# An antibody Fv against a TrkA-C domain-containing protein

The binder covers a patch of loops and helices, mixing acidic side chains, histidines and hydrophobic groups, on a TrkA-C domain-containing protein from Prevotellaceae. All structures and outcomes here come from computer prediction, and none has been checked by experiment.

Target, possibly one domain of the protein: MSSSWFIVLGEMSVLFICLYWYLQHNHERKFAVVIEHDSIEGLTLGKVEELISRRFVVREIRLADSSNCIVHPDDDTVLHHGDHLLIQARPHEIEPIIAFLGQRENTTK

Starting Fv: VH: QVQLQQPGAELVKPGASVRLSCKASGYTFTSYFMYWVRQRPGQGLQSIGGILPRNGATNFNERFKTKATLTVDKSSSIAYLQLNSLTSEDSAVYYCTRVGTYETPGALDYWGQGTLVTVSA VL: DIQMTQTTSSLSASLGDRVTISCRASQDVLNFLNWYQQKPDGTVKLLIYYTTNLASGVSSRFSGSGSGTDYSLTIKNLEQEDIATYFCQQWLQLTRTFGGGTKLEIK

The two are predicted to dock like this:
């Protein structure tokens, strides 16, 4: 009777640890990228999303040629070399997205 | 109608510099990266880097960072590749090519005929 | 840098044949792969972009396929004008890298 109870508690602790690890690995993260890939110049955000097979959301764009910032850019927004994108994606998507778009921006800017 | 015109050949001495030209026509020069590719005799193609004429931004293959300088003259639609401190290893054909955008994203969609650079002692 | 390998440096075939040229990347290039034709006189043109799309004016005898690290260019019904060296090239990374080329000769 009491040993059955300890076994049940042990199994629930393992399930909680597994769930915690799953959530940590799938929690969406925000990161910044500077557009450096020459192939992106002049493309719309929608076209770039079509080229990348990864799921992500661009939250903000800080324009290279001005101090202006576009919040919640639409798919028709044209991207230029040097633009700074604030992106939200799951952890396993981050490196492929950076590798294509350009260079990860350090947060201490 | 897109055309990239390059001189056919350049003969230079070791230790000198050379500036290769690429005259673009048939498209909006400032809107596309111009890219440069090298081919040594009997070998494959090797990326040098590219320049965006609108703002002069460059992307270089790390191996060419000190060897090469990219510039443009927007008013005449000419891109330039300058090669410094030439050695026999720099003897090659040098191509300019345009980086495609909307229709051919990521592709080098139009190519110049190439300039043969010969570095002769 | 991503290395592109074309293990066959030279290929000989007859007119009318079907040939396949292989290209392997050192890592997944996510179909960001192009094919170029270099004629014997040195002129270069784009054949295939983004693994499968024919460039403008390119014969439908050319086709591309593949995914991940393994890609192929197929040429059907070989013609004399197909004598050339064929290069694959990845554009996933900022520095584009090319395969070593496959020279195609007609018997």
């Amino acid at each position: 009777m009491s040993s059955s109870w300890f076994i049940v508690l042990g199994e629930m602790s393992v399930l909680f640890i597994c769930l915690y690890w799953y959530l940590q690995h799938n929690h969406e993260r925000k990161f910044a990228v500077v557009i450096e890939h020459d192939s992106i110049e002049g493309l719309t955000l929608g076209k770039v999303e079509e080229l990348i097979s990864r799921r992500f959301v661009v939250r903000e764009i800080r324009l290279a040629d001005s101090s202006n910032c576009i919040v919640h850019p639409d798919d028709d927004t044209v991207l230029h070399h040097g633009d700074h994108l604030l992106i939200q994606a799951r952890p396993h998507e981050i490196e492929p997205i950076i590798a294509f778009l350009g260079q990860r921006e350090n947060t201490t800017k | 109608q897109v055309q990239l015109q390059q001189p056919g050949a350049e003969l230079v001495k070791p230790g000198a510099s050379v500036r290769l030209s690429c005259k673009a026509s048939g498209y909006t020069f400032t809107s596309y990266f111009m890219y440069w590719v090298r081919q040594r005799p009997g070998q494959g193609l090797q990326s040098i880097g590219g320049i965006l004429p609108r703002n002069g931004a460059t992307n270089f293959n790390e191996r060419f960072k000190t060897k090469a300088t990219l510039t443009v003259d927007k008013s005449s639609s000419i891109a330039y590749l300058q090669l410094n401190s030439l050695t026999s290893e720099d003897s090659a054909v040098y191509y300019c090519t345009r980086v495609g955008t909307y229709e051919t994203p990521g592709a080098l969609d139009y190519w110049g005929q190439g300039t043969l650079v010969t570095v002769s002692a | 840098d991503i290395q592109m390998t074309q293990t066959t440096s030279s290929l000989s075939a007859s007119l009318g044949d079907r040939v396949t040229i292989s290209c392997r990347a050192s890592q997944d290039v996510l179909n960001f792969l192009n094919w170029y034709q270099q004629k014997p006189d040195g002129t270069v043109k784009l054949l295939i972009y983004y693994t499968t799309n024919l460039a403008s004016g390119v014969s439908s005898r050319f086709s591309g396929s593949g995914s991940g690290t393994d890609y192929s260019l197929t040429i059907k019904n070989l013609e004399q004008e197909d004598i050339a060296t064929y290069f694959c090239q990845q554009w996933l990374q900022l520095t584009r890298t090319f395969g070593g080329g496959t020279k195609l000769e007609i018997k």

HC and LC mark the binder's heavy and light chains, each numbered sequentially. Every mutant is compared with the template, the best design so far.

## The CDR3 loops

Problem: LC L94 rests against target E36 and H37. Would L to Q at position 94 change predicted binding?

Solution: No, essentially not. Glutamine keeps both contacts and adds a hydrogen bond to the E36 backbone, which may only repay the cost of shedding water. The template stays.

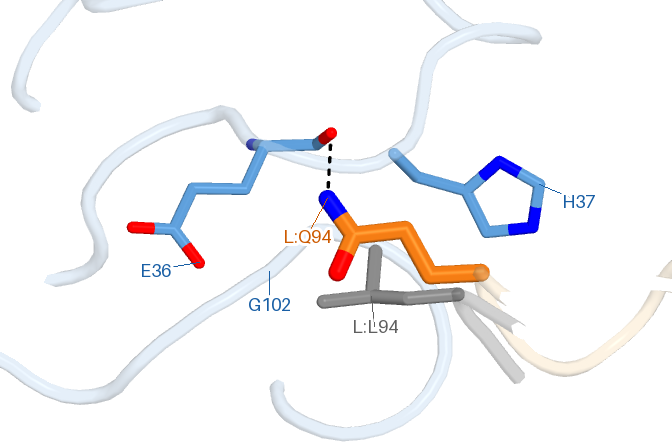
LC L to Q at position 94 near target E36 and H37, with the old side chain gray, the new one orange and the target blue. These views use one predicted model apiece and draw its polar contacts as dashes; some don't hold up in repeat predictions, and the text doesn't count them.

Problem: HC Y102 leans on target L43. Would a mutant with Y to Q at position 102 be expected to beat the template?

Solution: Most likely, yes, and it becomes the template. Glutamine hydrogen-bonds to the side chain and backbone of target T44 and lies against T44 and K47, while HC P105 picks up L43. A flexible amide probably suits this polar spot better than a ring.

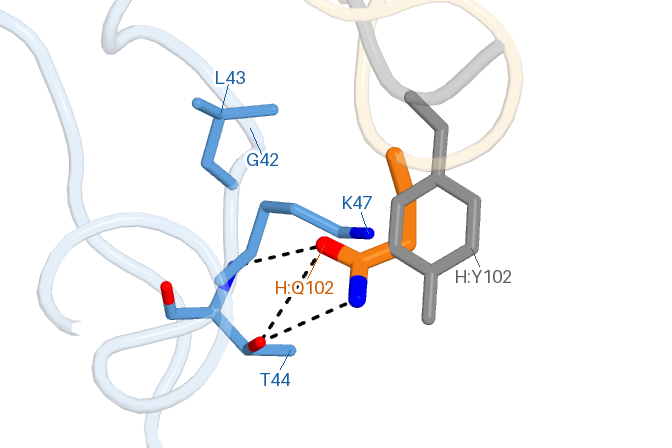
HC Y to Q at position 102, with target L43, T44 and K47.

Problem: HC T101 touches target G42, and LC L94 touches target H37. Evaluate T to N at HC position 101 with L to V at LC position 94: better, worse or equivalent?

Solution: Equivalent, as predicted. Each new residue keeps its predecessor's contact, so the template stands.

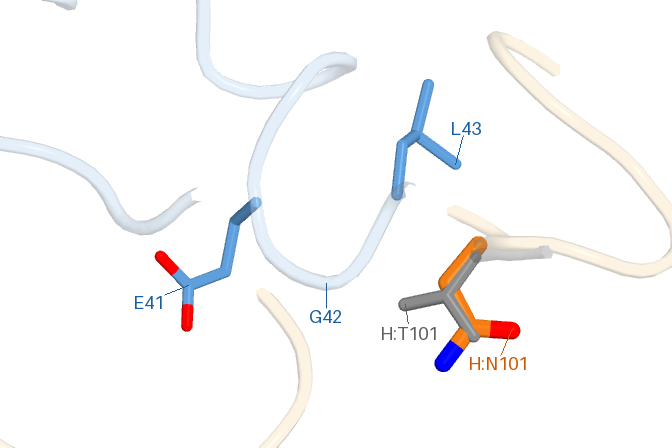
HC T to N at position 101, with target E41, G42 and L43.

Problem: LC L92 makes a backbone hydrogen bond with target H37. Would L to M at LC position 92, paired with T to N at HC position 101 beside target G42, alter modelled binding?

Solution: Not appreciably, and neither substitution is kept. Both new residues only graze the target, but LC Q93 now makes a backbone bond with H37, perhaps compensating.

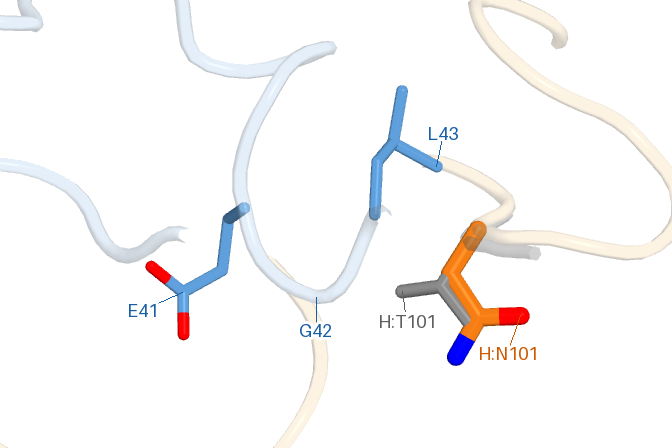
HC T to N at position 101, shown with target E41, G42 and L43.

Problem: LC Q93 only brushes target H37. If built, would Q to A at position 93 outdo the template?

Solution: Probably not; they are predicted to be even. Alanine makes a backbone hydrogen bond with H37, and the glutamine side chain seems dispensable.

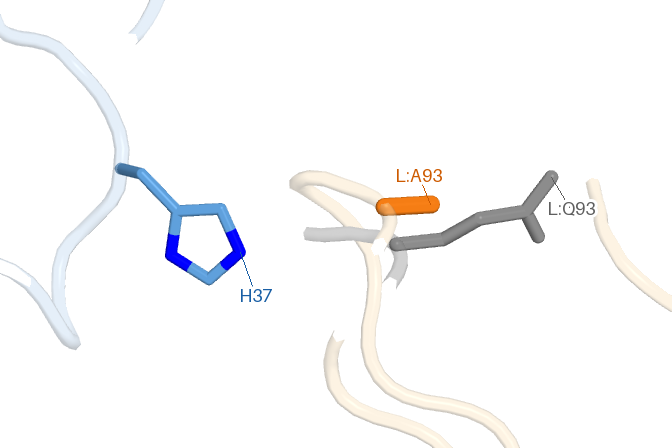
LC Q to A at position 93, beside target H37.

## The light-chain face

Problem: LC Y50 sits against target L51. Is Y to R at position 50 better, worse or equivalent?

Solution: Equivalent in the model. Arginine keeps the contact and hydrogen-bonds to the L51 backbone, without evident benefit.

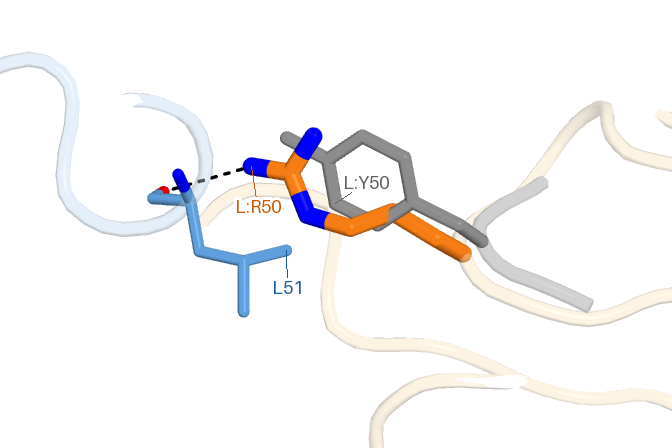
LC Y to R at position 50, beside target L51.

Problem: Would Y to F at LC position 50, removing the hydroxyl from the ring touching target L51, shift predicted binding?

Solution: No, hardly at all. Phenylalanine also lies on L51. All three residues cover that leucine, which may be all this position requires.

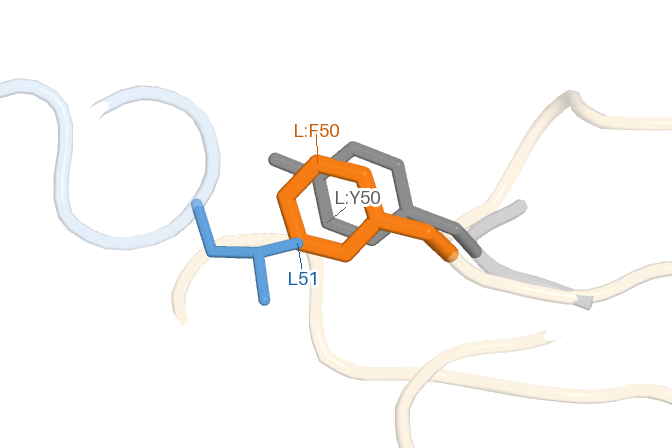
LC Y to F at position 50, beside target L51.

Problem: LC F32 contacts target L51 and F100. Should F to Y at position 32 be expected to surpass the template?

Solution: Probably not; they would be level. Tyrosine keeps both contacts and bonds to the L51 backbone, suggesting that the shared ring matters more than the hydroxyl.

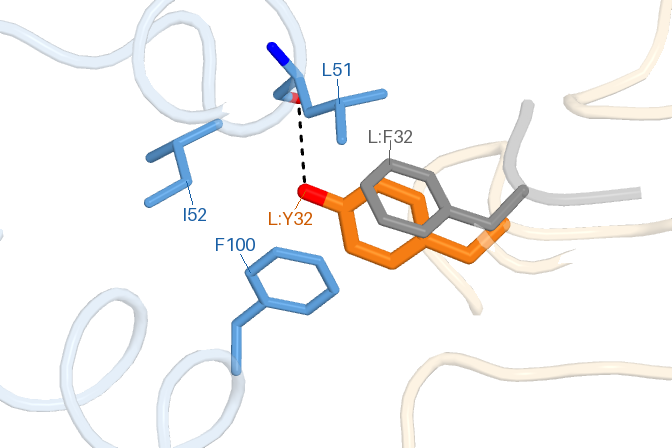
LC F to Y at position 32, with target L51, I52 and F100.

Problem: LC L94 still touches target H37. Evaluate L to R at position 94.

Solution: Predicted to be equivalent, leaving the template unchanged. Arginine retains H37 and forms a salt bridge with target E36. Given the glutamine and valine results, this position appears tolerant, perhaps because water competes for its polar contacts.

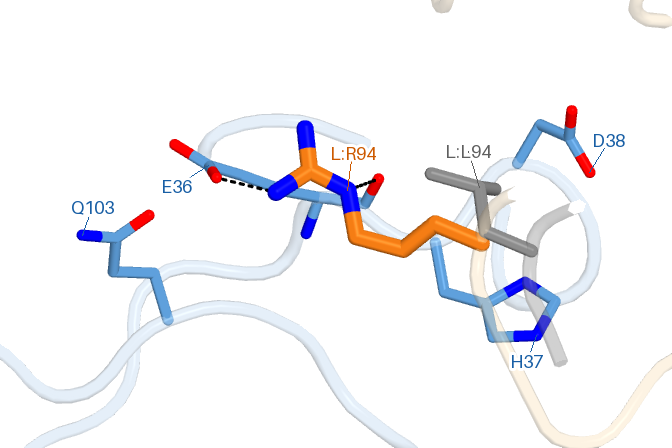
LC L to R at position 94, with target E36, H37 and D38.

Problem: LC W91 makes a backbone hydrogen bond with target H37 and presses on S39, L51 and F100. Would W to I at position 91 make any difference to computed binding?

Solution: Yes, it is predicted to bind more strongly and becomes the template. Isoleucine keeps only the backbone bond, while LC L92 gains target A99 and F100, and LC L30 reaches target P96. Removing the bulky ring may let these loops settle closer.

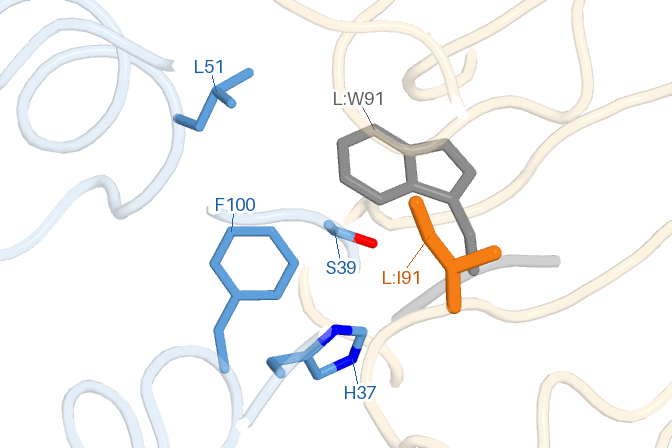
LC W to I at position 91, with target H37, S39, L51 and F100.

## Loops across both chains

Problem: HC T101 touches target G42, and LC L30 touches target P96. Would T to G at HC position 101 with L to E at LC position 30 beat the template?

Solution: Most likely, yes, by the prediction, and both substitutions carry forward. Glutamate forms a salt bridge with target R54, while glycine merely skims target L43. The charge pair is a plausible cause, though added loop flexibility could contribute, and neither substitution is tested alone.

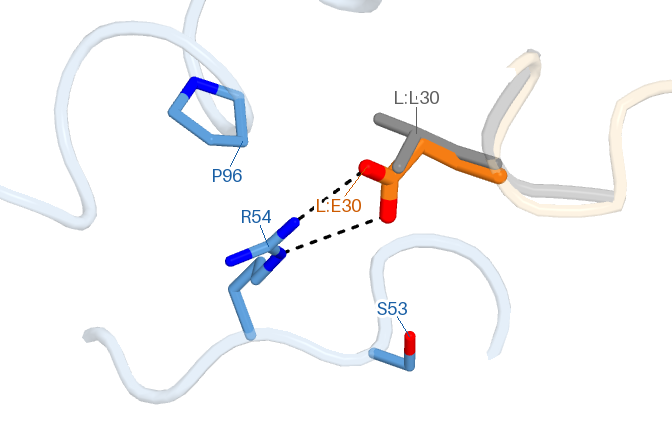
LC L to E at position 30, with target S53, R54 and P96.

Problem: HC Q102 hydrogen-bonds to target T44, and LC E30 pairs with target R54. Evaluate Q to L at HC position 102 with E to V at LC position 30.

Solution: A worse binder, as modelled, so the template stays. Leucine lies against target L43, T44 and K47 without hydrogen bonds, and valine scarcely reaches target R54. Either lost polar interaction, or both, could be responsible.

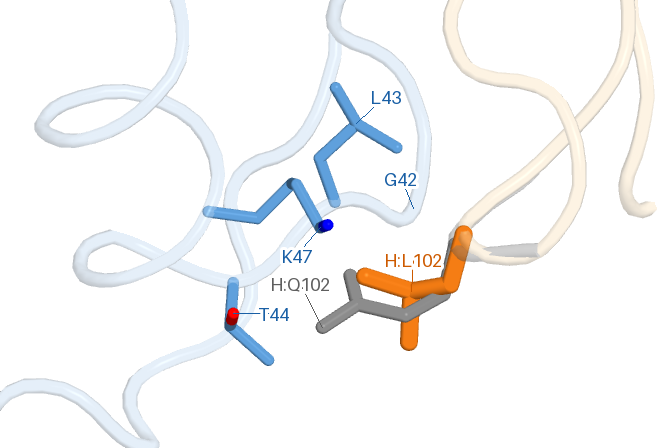
HC Q to L at position 102, with target L43, T44 and K47.

Problem: HC S31 makes only glancing contact with target E41. Would S to K at position 31 affect predicted binding?

Solution: Essentially no. Lysine stays just as peripheral, apparently too distant to pair with the glutamate.

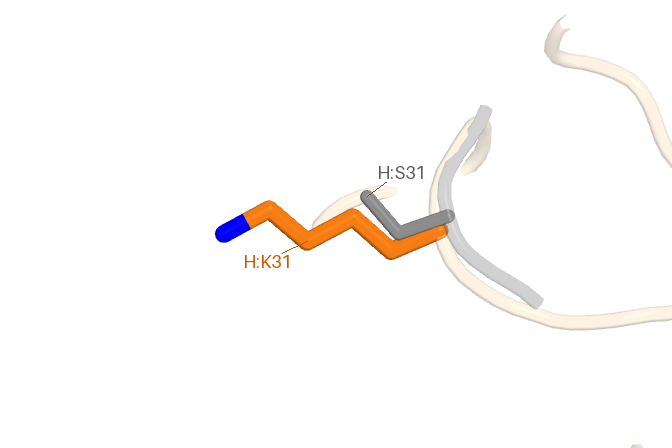
HC S to K at position 31, with no target residue close enough to draw.

Problem: HC N59 now hydrogen-bonds to target D38, and HC G106 grazes target S39. Would N to Y at position 59 with G to S at position 106 be expected to beat the template?

Solution: Probably not; it is predicted to fall far short. Tyrosine finds no stable contact, and serine still only grazes S39. Losing the D38 bond is a likely cause, although replacing glycine could also strain CDR-H3.

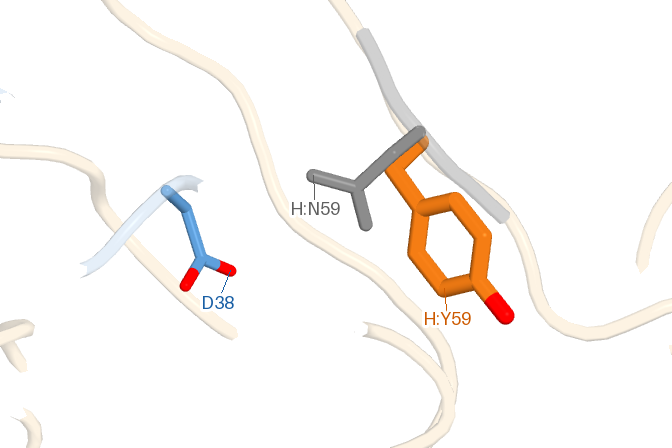
HC N to Y at position 59, beside target D38.

Problem: HC R54 forms salt bridges with target E41 and D65, and HC A57 rests on target H81. Evaluate R to F at position 54 with A to P at position 57.

Solution: A far worse binder in the prediction, with no reliable placement on the target, so its contacts are unknown. Phenylalanine cannot pair with the acids, and proline may distort CDR-H2; their effects cannot be separated.

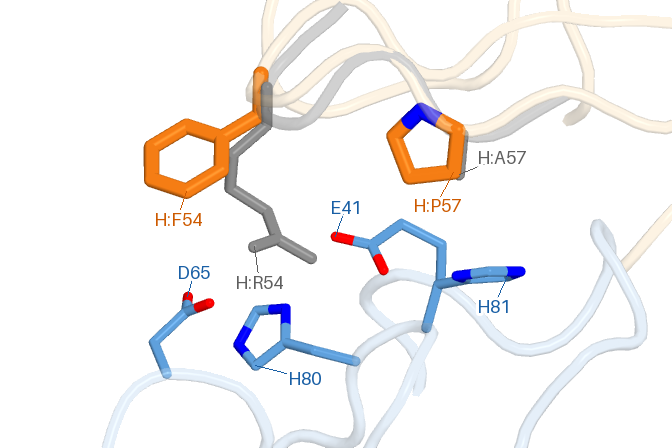
HC R to F at position 54 and A to P at position 57, laid onto the template's pose near target E41, D65 and H81.

Problem: HC Q102 bonds to target T44, while LC R96 forms a salt bridge with target D38 and a hydrogen bond with S39. Would Q to D at HC position 102 with R to N at LC position 96 change modelled binding?

Solution: Yes, it is predicted to be far weaker. Aspartate preserves glutamine's contacts, but asparagine loses its hold on the target, and LC L92 and L94 slip off target A99 and D38, respectively. This points toward the missing arginine without isolating it.

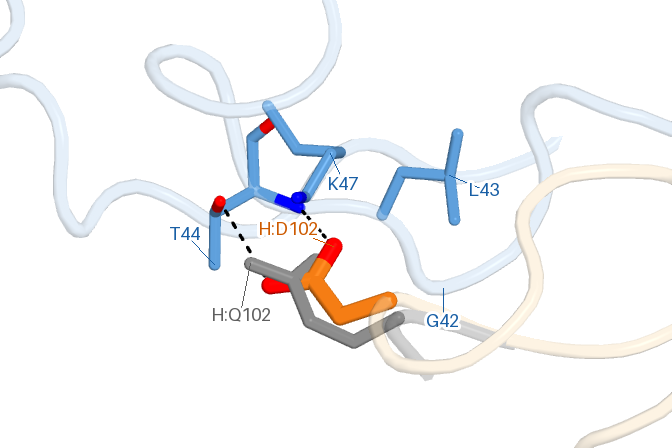
HC Q to D at position 102, with target L43, T44 and K47.

## The whole interface

The best design carries HC Q102 and G101 with LC I91 and E30. It is predicted to bind far better than the starting Fv, with a confidently modelled interface.

Its sequence: VH: QVQLQQPGAELVKPGASVRLSCKASGYTFTSYFMYWVRQRPGQGLQSIGGILPRNGATNFNERFKTKATLTVDKSSSIAYLQLNSLTSEDSAVYYCTRVGGQETPGALDYWGQGTLVTVSA VL: DIQMTQTTSSLSASLGDRVTISCRASQDVENFLNWYQQKPDGTVKLLIYYTTNLASGVSSRFSGSGSGTDYSLTIKNLEQEDIATYFCQQILQLTRTFGGGTKLEIK

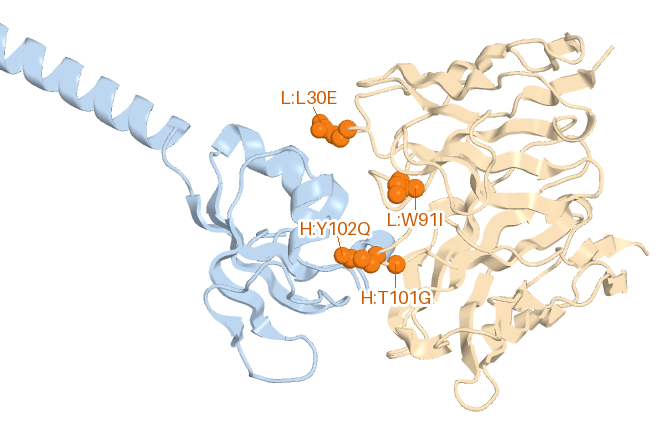
The final complex, with the target pale blue, the binder pale orange and the changed side chains as orange spheres.

The predictions favor complementary charges: arginine at LC 96 for target D38, arginine at HC 54 for target E41 and D65, and glutamate at LC 30 for target R54. They also favor hydrogen-bonding side chains at HC 59 for target D38 and HC 102 for target T44. Apart from glutamine at HC 102, these preferences rest on paired substitutions.

HC F33, HC P105, LC F32 and LC L92 supply hydrophobic packing, while LC 91 does better with isoleucine than tryptophan. Extra polar contacts at LC 32, 50 and 94 bring no predicted gain. Above all, the predictions argue against trading the charged and hydrogen-bonding anchors for side chains that cannot make the same bonds.